Client: What chemical problem does this site on arsenate reductase from Alphaproteobacteria pose for a nanobody?

Consultant: It mixes charged and polar side chains with hydrophobic patches across helix, strand and loop. A binder must cover the greasy parts while compensating polar groups for the water they lose. All structures and binding effects here come from computation, not measurement.

Client: The target sequence is: MDNIKIYHNPKCSKSREALKLLNNKGLTIDIVLYMVNRLTYNDLKLILNKLNITPNELIRKNEKKYKELISIKNNPTDDDLINFMIDHPNLIQRPIVEIDGKIVVARPPEKILDLIKSNMSP

The starting nanobody is: QVQLQESGGGLVQPGGSLRLSCAASGSSFRPYTMGWYRQVPGKERELVATIDIGGDTDFADSARGRFTISRGNAKNTVYLQMNNLKPEDTAVYYCWSLRAGRRGIQTWGQGTQVTVSS

Modelled complex:
Amino acid sequence: MDNIKIYHNPKCSKSREALKLLNNKGLTIDIVLYMVNRLTYNDLKLILNKLNITPNELIRKNEKKYKELISIKNNPTDDDLINFMIDHPNLIQRPIVEIDGKIVVARPPEKILDLIKSNMSP
Amino acid sequence: QVQLQESGGGLVQPGGSLRLSCAASGSSFRPYTMGWYRQVPGKERELVATIDIGGDTDFADSARGRFTISRGNAKNTVYLQMNNLKPEDTAVYYCWSLRAGRRGIQTWGQGTQVTVSS
């Protein structure tokens, strides 16, 4: 289990729980602070492809900013939604955890344990 | 290279108090989050408390209401005030930081022993 990455928002309790689970296992973790260093369009495209979900499934719809953006632009395209998340990174579902190319949105954070188990097979 | 230096551990009676300090040293250090973990031998390391650069805190249930966490003026020092200590708080306490930068980097201190015993 060599390549562990978490897309982490320290202000999010689920993201903190996920990091705690990884730290408690003594794992070396590549932590991406996407609220500080914005993800690129290509970064998000890659994340979406690995997750095998649409931008509509990744974007947080309960945020005031999302509701504002869709009130301005009805029926946003997938490309529009990706750009919304680039410009407003709080709109990205979190945490996202990747272990050796396998990736989940860790909600609940316990999904990480399943991901760890699947990568520790002999 | 960032190094974390803990101080303030020791032996205390049940019901007593200790104040742990952790200072970061090294080049341009700007921690996004700092905090404390603890470990009893033979058990997993557990989170105790964290504080982010904006002052938001998080606590383990075992620490909530008894411990407080704060950062120093320069944001490179963290303090853990531990009150009403119990024998189950006996552990090695590790300072921890998450540095902002191109990517997040965790740094761990060497640990300081806290022993709560009559």

How do they meet?

Consultant: In the binder's framework, Tyr37 hydrogen-bonds to target Asn23, and Glu44 pairs with target Lys25. The binder's CDR3 loop lies against the strand around target Ile31, while CDR1 reaches target Pro10. Numbering is sequential along each chain, with no antibody scheme.

Client: Take binder Arg99 to Glu, Arg102 to Pro and Ile105 to Thr, all in CDR3. The arginines graze target Leu33 and Asn37 respectively, and Ile105 has no lasting contact. Is the target bound less tightly?

Consultant: No, about equally tightly in the prediction, so the starting design remains the incumbent, the one to build on and beat. Glu99 still grazes target Leu33, while Pro102 and Thr105 make no stable contact. These side chains seem peripheral.

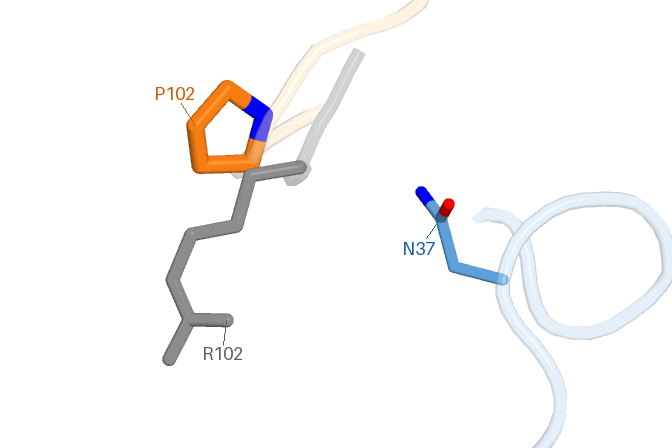
Arg102 to Pro near target Asn37, with the old side chain gray, the new one orange and the target blue. These views use one predicted model apiece and draw its polar contacts as dashes; the text follows the consensus of the predictions, so the two can differ.

Client: Binder Arg103 in CDR3 forms a salt bridge with target Asp30. Is Arg103 to Tyr bad news for binding?

Consultant: Neither good nor bad, as modelled, and the incumbent stays. Tyr103 rests on target Val32, binder Arg45 gains a backbone hydrogen bond to target Asn24, and binder Leu98 meets target Leu33. These gains may offset the lost bridge.

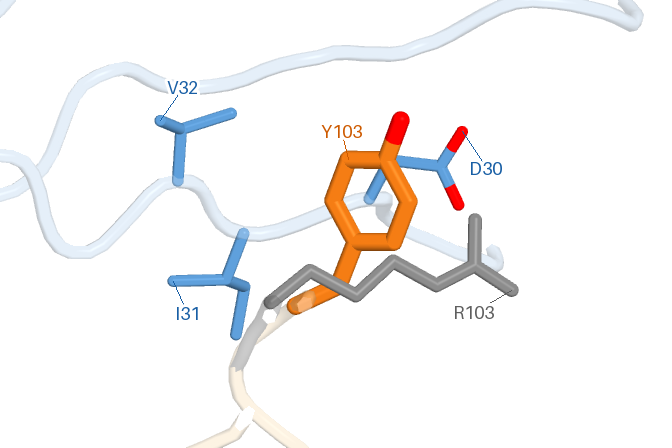
Arg103 to Tyr, with target Asp30, Ile31 and Val32.

Client: Binder Tyr32 in CDR1 lies against target Pro10, Leu33 and Val36, binder Gly101 brushes target Asn37, and Arg103 has its bridge. Does combining Tyr32 to Phe, Gly101 to Leu and Arg103 to Ser help or hurt?

Consultant: It hurts predicted binding, and the candidate is dropped. No reliable bound arrangement emerges, so contacts cannot show which substitution is responsible.

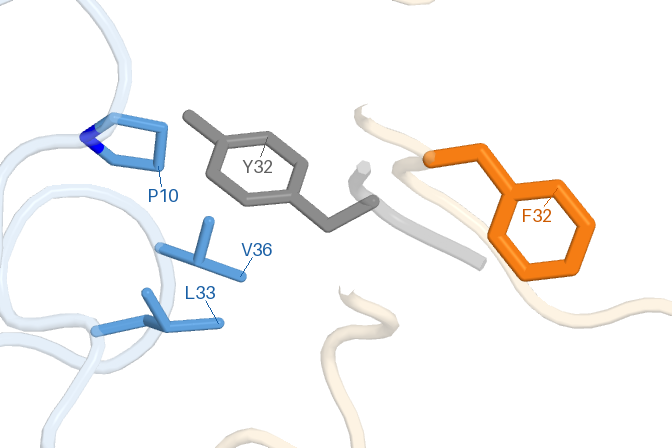
Tyr32 to Phe, with target Pro10, Leu33 and Val36.

Client: Binder Gly54 in CDR2 has no consistent contact. Is the target held less tightly after Gly54 to Asp?

Consultant: No, more tightly, by prediction, and this becomes the incumbent. Asp54 forms a salt bridge with target Lys11, and binder Arg103 adds packing against target Asp30. Placing a carboxylate beside the positive lysine probably explains the gain.

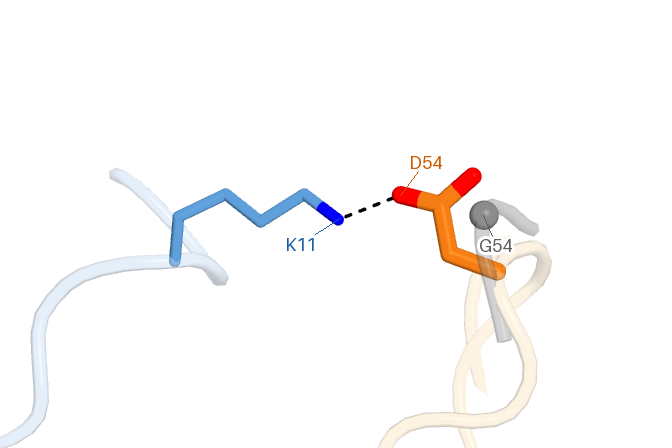
Gly54 to Asp, with target Lys11.

Client: Binder Tyr32 now touches target Pro10, Asp54 has its bridge, and binder Gly104 in CDR3 hydrogen-bonds to target Ile31, backbone to backbone. Are Tyr32 to Lys, Asp54 to Glu and Gly104 to Trp together bad news?

Consultant: Yes, very bad news for predicted binding, so the incumbent stands. The candidate has no dependable placement. Tryptophan might crowd the backbone pairing, but the other substitutions could also be responsible.

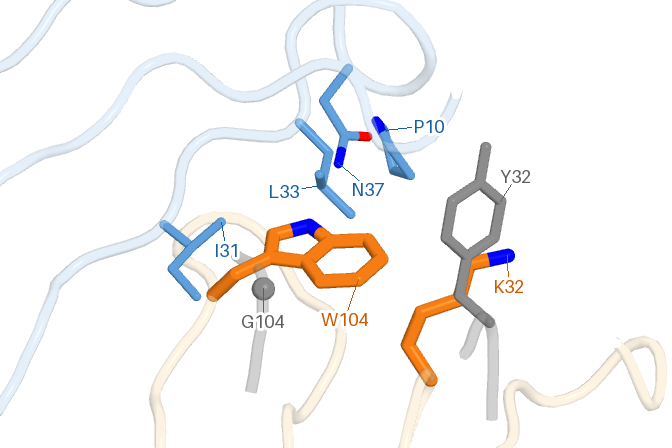
Gly104 to Trp and Tyr32 to Lys, with target Pro10, Ile31, Leu33 and Asn37.

Client: Does binder Asp54 to Leu alone, replacing a partner of target Lys11, help or hurt?

Consultant: It hurts badly in the prediction, and Asp54 stays. The geometry is uncertain, but leucine cannot form a salt bridge, and a greasy side chain probably suits these charged surroundings poorly.

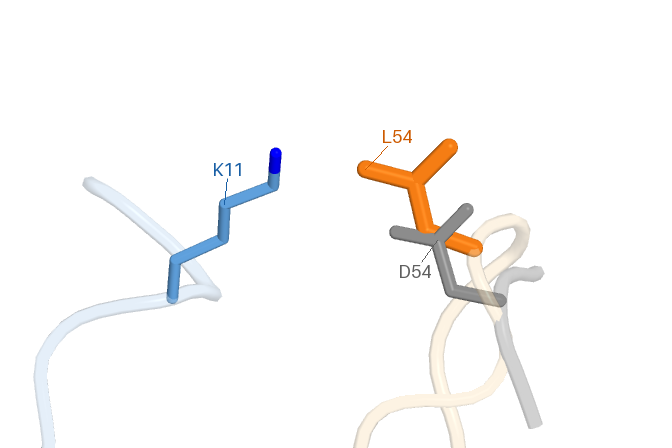
Asp54 to Leu, with target Lys11.

Client: Binder Asp52 in CDR2 also pairs with target Lys11, binder Leu98 in CDR3 sits against target Ile31 and Leu33, and Gly104 has its backbone bond. Is binding looser after Asp52 to Glu, Leu98 to Ala and Gly104 to Tyr?

Consultant: Yes, far looser, as computed, and none is kept. With no trustworthy complex, I can only suggest a displaced charge, lost hydrophobic packing or crowding at the strand.

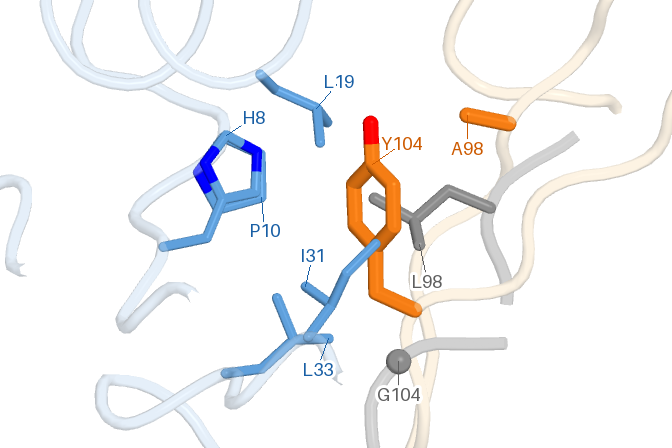
Gly104 to Tyr and Leu98 to Ala, with target His8, Pro10, Leu19, Ile31 and Leu33.

Client: Is binder Leu98 to Trp alone, at that contact with target Ile31 and Leu33, bad news?

Consultant: Yes, predicted binding falls sharply, so Leu98 remains. The new contacts are unresolved. Tryptophan is hydrophobic too, but its broad, rigid ring may not fit where leucine does.

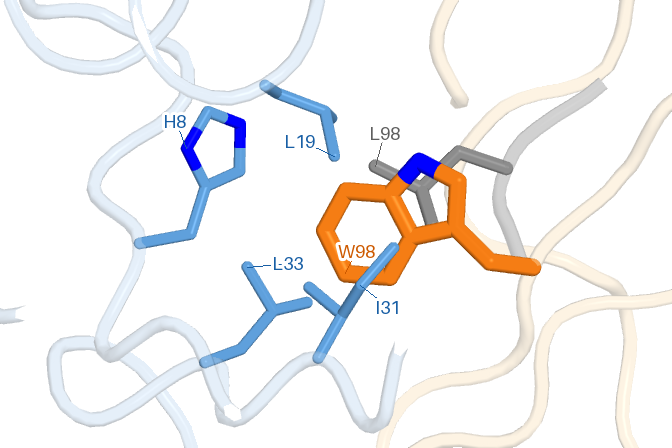
Leu98 to Trp, with target His8, Leu19, Ile31 and Leu33.

Client: Consider binder Tyr32 to Phe, Arg102 to Tyr and Gly104 to Thr. The old residues respectively touch target Pro10, skim target Asn37 and bond to target Ile31. Does the set help or hurt?

Consultant: It hurts greatly, as modelled, and is discarded. The binder finds no convincing position. Threonine's branched side chain could disturb a backbone shape that glycine allows, though that substitution is not isolated.

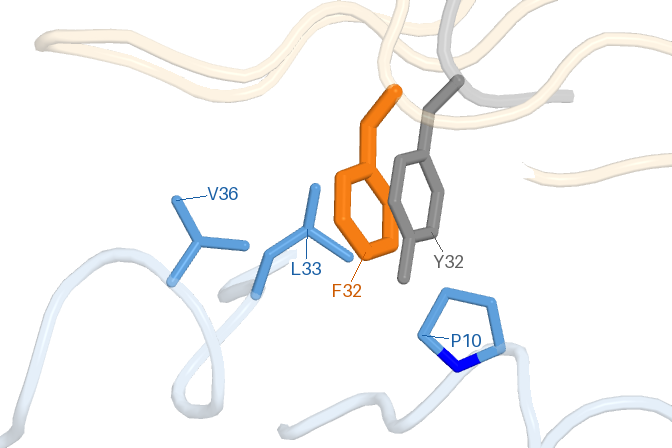
Tyr32 to Phe, with target Pro10, Leu33 and Val36.

Client: Binder Asp58 in CDR2 forms a salt bridge with target Arg16, while Arg102 and Gly104 meet the target as before. Is it bound less tightly after Asp58 to Trp, Arg102 to Val and Gly104 to Leu?

Consultant: Yes, much less tightly by prediction, and the incumbent holds. The structure is too uncertain to read. Removing the acid and adding bulk at the glycine are both plausible costs.

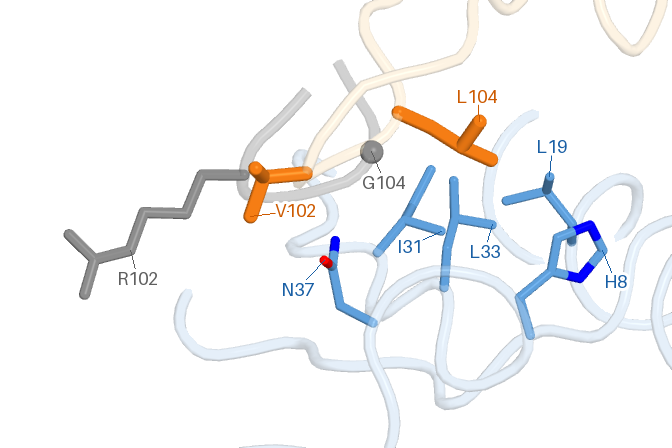
Gly104 to Leu and Arg102 to Val, with target His8, Leu19, Ile31, Leu33 and Asn37.

Client: Is binder Leu98 to Ile bad news, given that the leucine lies against target Ile31 and Leu33?

Consultant: Yes, very bad for computed binding, and leucine stays. No clear bound structure emerges. Isoleucine has the same size but branches nearer the backbone, so this result and the tryptophan one suggest that shape matters here beyond hydrophobicity.

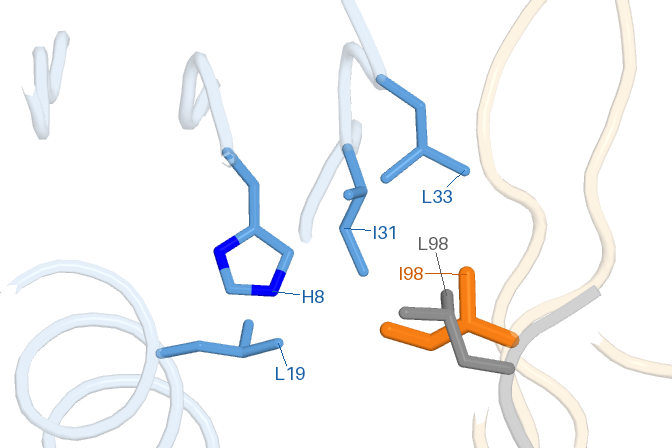
Leu98 to Ile, with target His8, Leu19, Ile31 and Leu33.

Client: Binder Tyr32 rests on target Pro10. Does Tyr32 to His help or hurt?

Consultant: It hurts predicted binding and is not adopted. Its placement is unreliable, but a smaller, more polar ring may cover the proline less well.

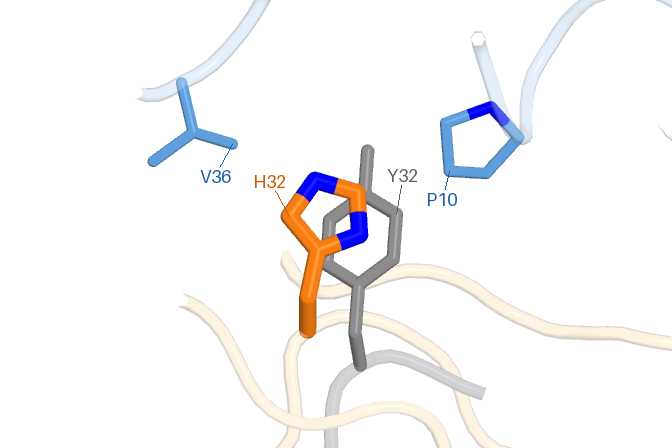
Tyr32 to His, with target Pro10 and Val36.

Client: In the binder's CDR3, Trp96 now just brushes target Leu19, Leu98 meets target Ile31 and Leu33, and Gln106 hydrogen-bonds to target Asn23 while touching Ile31. Is the grip weaker after Trp96 to Gln, Leu98 to Ile and Gln106 to Arg?

Consultant: Yes, far weaker in the prediction, and the incumbent continues. There are no dependable contacts to inspect. Leu98 to Ile is already damaging alone, so this says little about the other two.

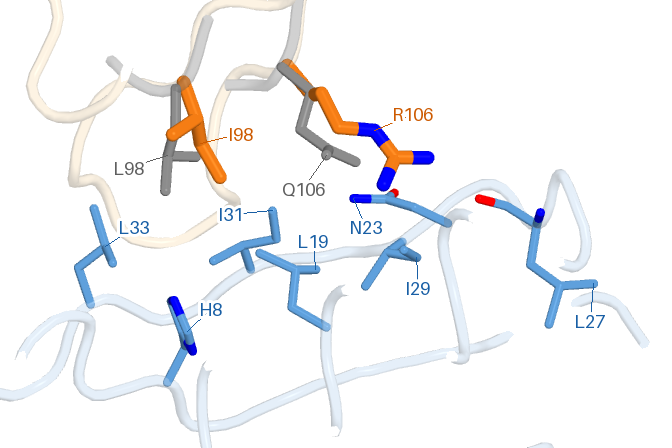
Gln106 to Arg and Leu98 to Ile, laid onto the earlier design's pose, with target residues including Leu19, Asn23, Ile31 and Leu33.

Client: Binder Arg102 only skims target Asn37. Is Arg102 to Lys bad news?

Consultant: Neither good nor bad for expected binding, so arginine stays. Lysine keeps both the charge and the glancing contact, which probably explains the tie.

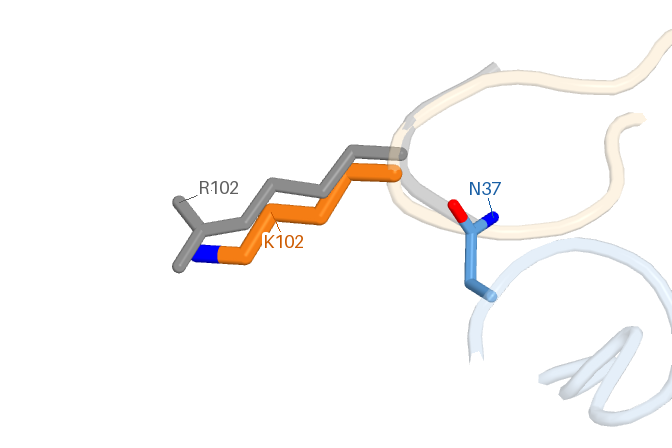
Arg102 to Lys, with target Asn37.

Client: Binder Arg99 has a marginal contact with target Leu33. Does Arg99 to Glu alone help or hurt?

Consultant: Neither, as predicted, and it is not carried forward. Glutamate touches that leucine just as lightly. Tolerance of a charge reversal suggests that this side chain contributes little.

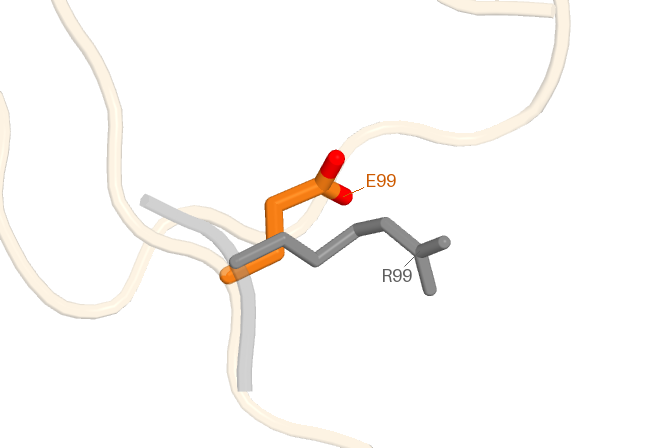
Arg99 to Glu, with no target residue near enough to draw.

Client: Binder Arg103 lies against target Asp30 and pairs with it, but also sits near the like charge of target Lys5. Is the target bound less tightly after Arg103 to Trp?

Consultant: No, about as tightly in the model, leaving the incumbent in place. Trp103 leans on target Lys5 and Val32. New packing and relief of repulsion may balance the lost salt bridge.

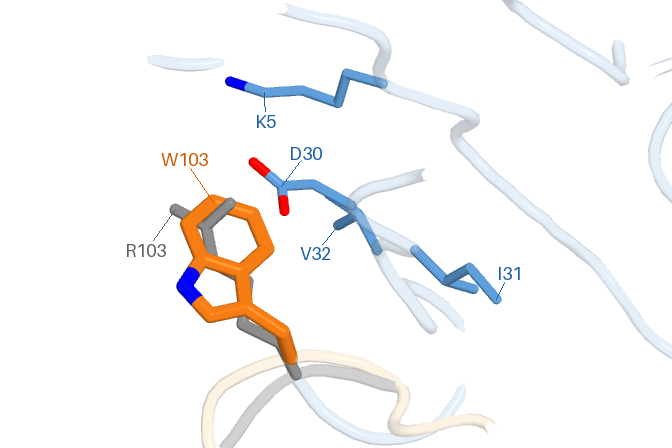
Arg103 to Trp, with target Lys5, Asp30, Ile31 and Val32.

Client: Binder Asp58 pairs with target Arg16. Is Asp58 to Glu bad news?

Consultant: No, it is very good news for predicted binding, and this candidate becomes the incumbent. Glu58 keeps the salt bridge and also packs against that arginine. Binder Arg45 gains packing and a backbone-to-backbone hydrogen bond with target Asn24, to which binder Leu47 also makes a backbone hydrogen bond. Meanwhile, binder Asp56 loses a bridge to target Lys11, and binder Leu98 leaves target Ile31. The extra methylene may let the charges pair while the framework settles against the helix.

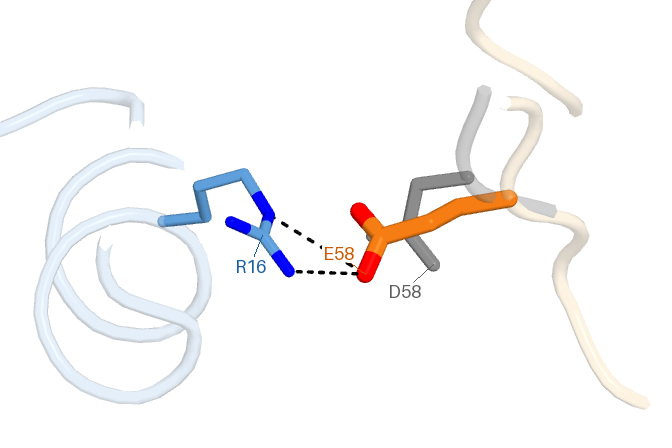
Asp58 to Glu, with target Arg16.

Client: In this incumbent, Ser28 and Tyr32 of CDR1 have no persistent contact, and Ala100 of CDR3 grazes target Leu33. Does combining Ser28 to Ile, Tyr32 to Phe and Ala100 to Leu help or hurt?

Consultant: It helps, by prediction, and all three enter the incumbent. Phe32 lies against target Pro10 and Lys11, Leu100 covers target Pro10 and Leu33, and Ile28 finds no regular partner. Binder Arg103 loses its closeness to target Lys5 and its packing against target Asp30. Better hydrophobic cover around the proline is a likely reason, but no single substitution can take the credit, and Phe32 also appears in losing combinations.

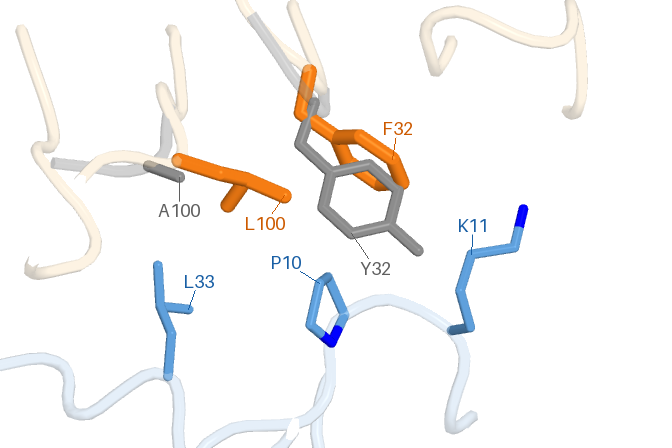
Tyr32 to Phe and Ala100 to Leu, with target Pro10, Lys11 and Leu33.

Client: Binder Arg102 now makes a backbone hydrogen bond to target Asn37, binder Arg103 engages target Asp30 and Val32, and binder Gln106 still meets target Asn23 and Ile31. Is binding looser after Arg102 to Pro, Arg103 to Gly and Gln106 to Met?

Consultant: Yes, far looser as computed, so none is kept. No credible complex emerges. Methionine lacks glutamine's hydrogen-bonding amide, and proline beside glycine could reshape the loop, but these effects cannot be separated.

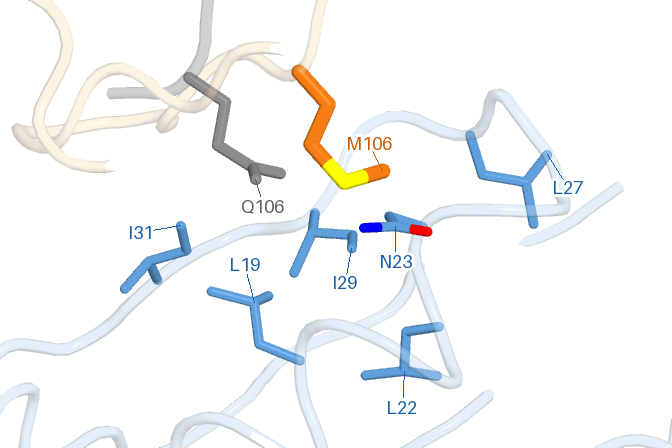
Gln106 to Met, with target Leu19, Leu22, Asn23, Leu27, Ile29 and Ile31.

Client: Which design is best overall?

Consultant: The one carrying Ser28 to Ile, Tyr32 to Phe, Gly54 to Asp, Asp58 to Glu and Ala100 to Leu. It is predicted to bind far better than the start, with a confidently modelled interface.

Its sequence is: QVQLQESGGGLVQPGGSLRLSCAASGSIFRPFTMGWYRQVPGKERELVATIDIDGDTEFADSARGRFTISRGNAKNTVYLQMNNLKPEDTAVYYCWSLRLGRRGIQTWGQGTQVTVSS

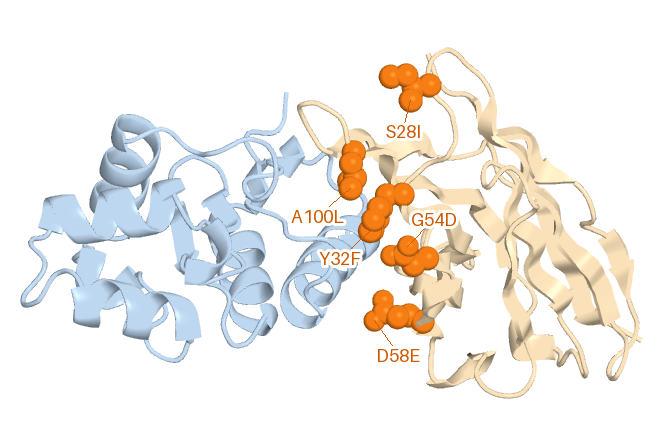
The whole final complex, with the target pale blue, the binder pale orange and side chains that differ from the start as orange spheres.

Client: What does this target want from a binder?

Consultant: The predictions favor acids in CDR2 facing the target's positive residues: Asp54 for target Lys11, and the longer Glu58 for target Arg16. Single substitutions support both. They also favor hydrophobic cover over target Pro10 and Leu33, supplied by binder Phe32 and Leu100, although that evidence comes from a combination.

Along the helix, the favored design keeps binder Tyr37, Gln106 and Trp108 around target Asn23, binder Leu47 on target Lys20, binder Arg45 on target Asn24, and binder Glu44 paired with target Lys25. At the strand, binder Gly104 pairs with the backbone of target Ile31. Every candidate replacing that glycine fares far worse, though always with other substitutions present.

The predictions argue against leucine at binder position 54, histidine at 32, and tryptophan or isoleucine at 98, even though Leu98 is not among the final design's main contacts. They leave room for glutamate at 99, lysine at 102, or tyrosine or tryptophan at 103, each tolerated in an earlier incumbent without a clear gain.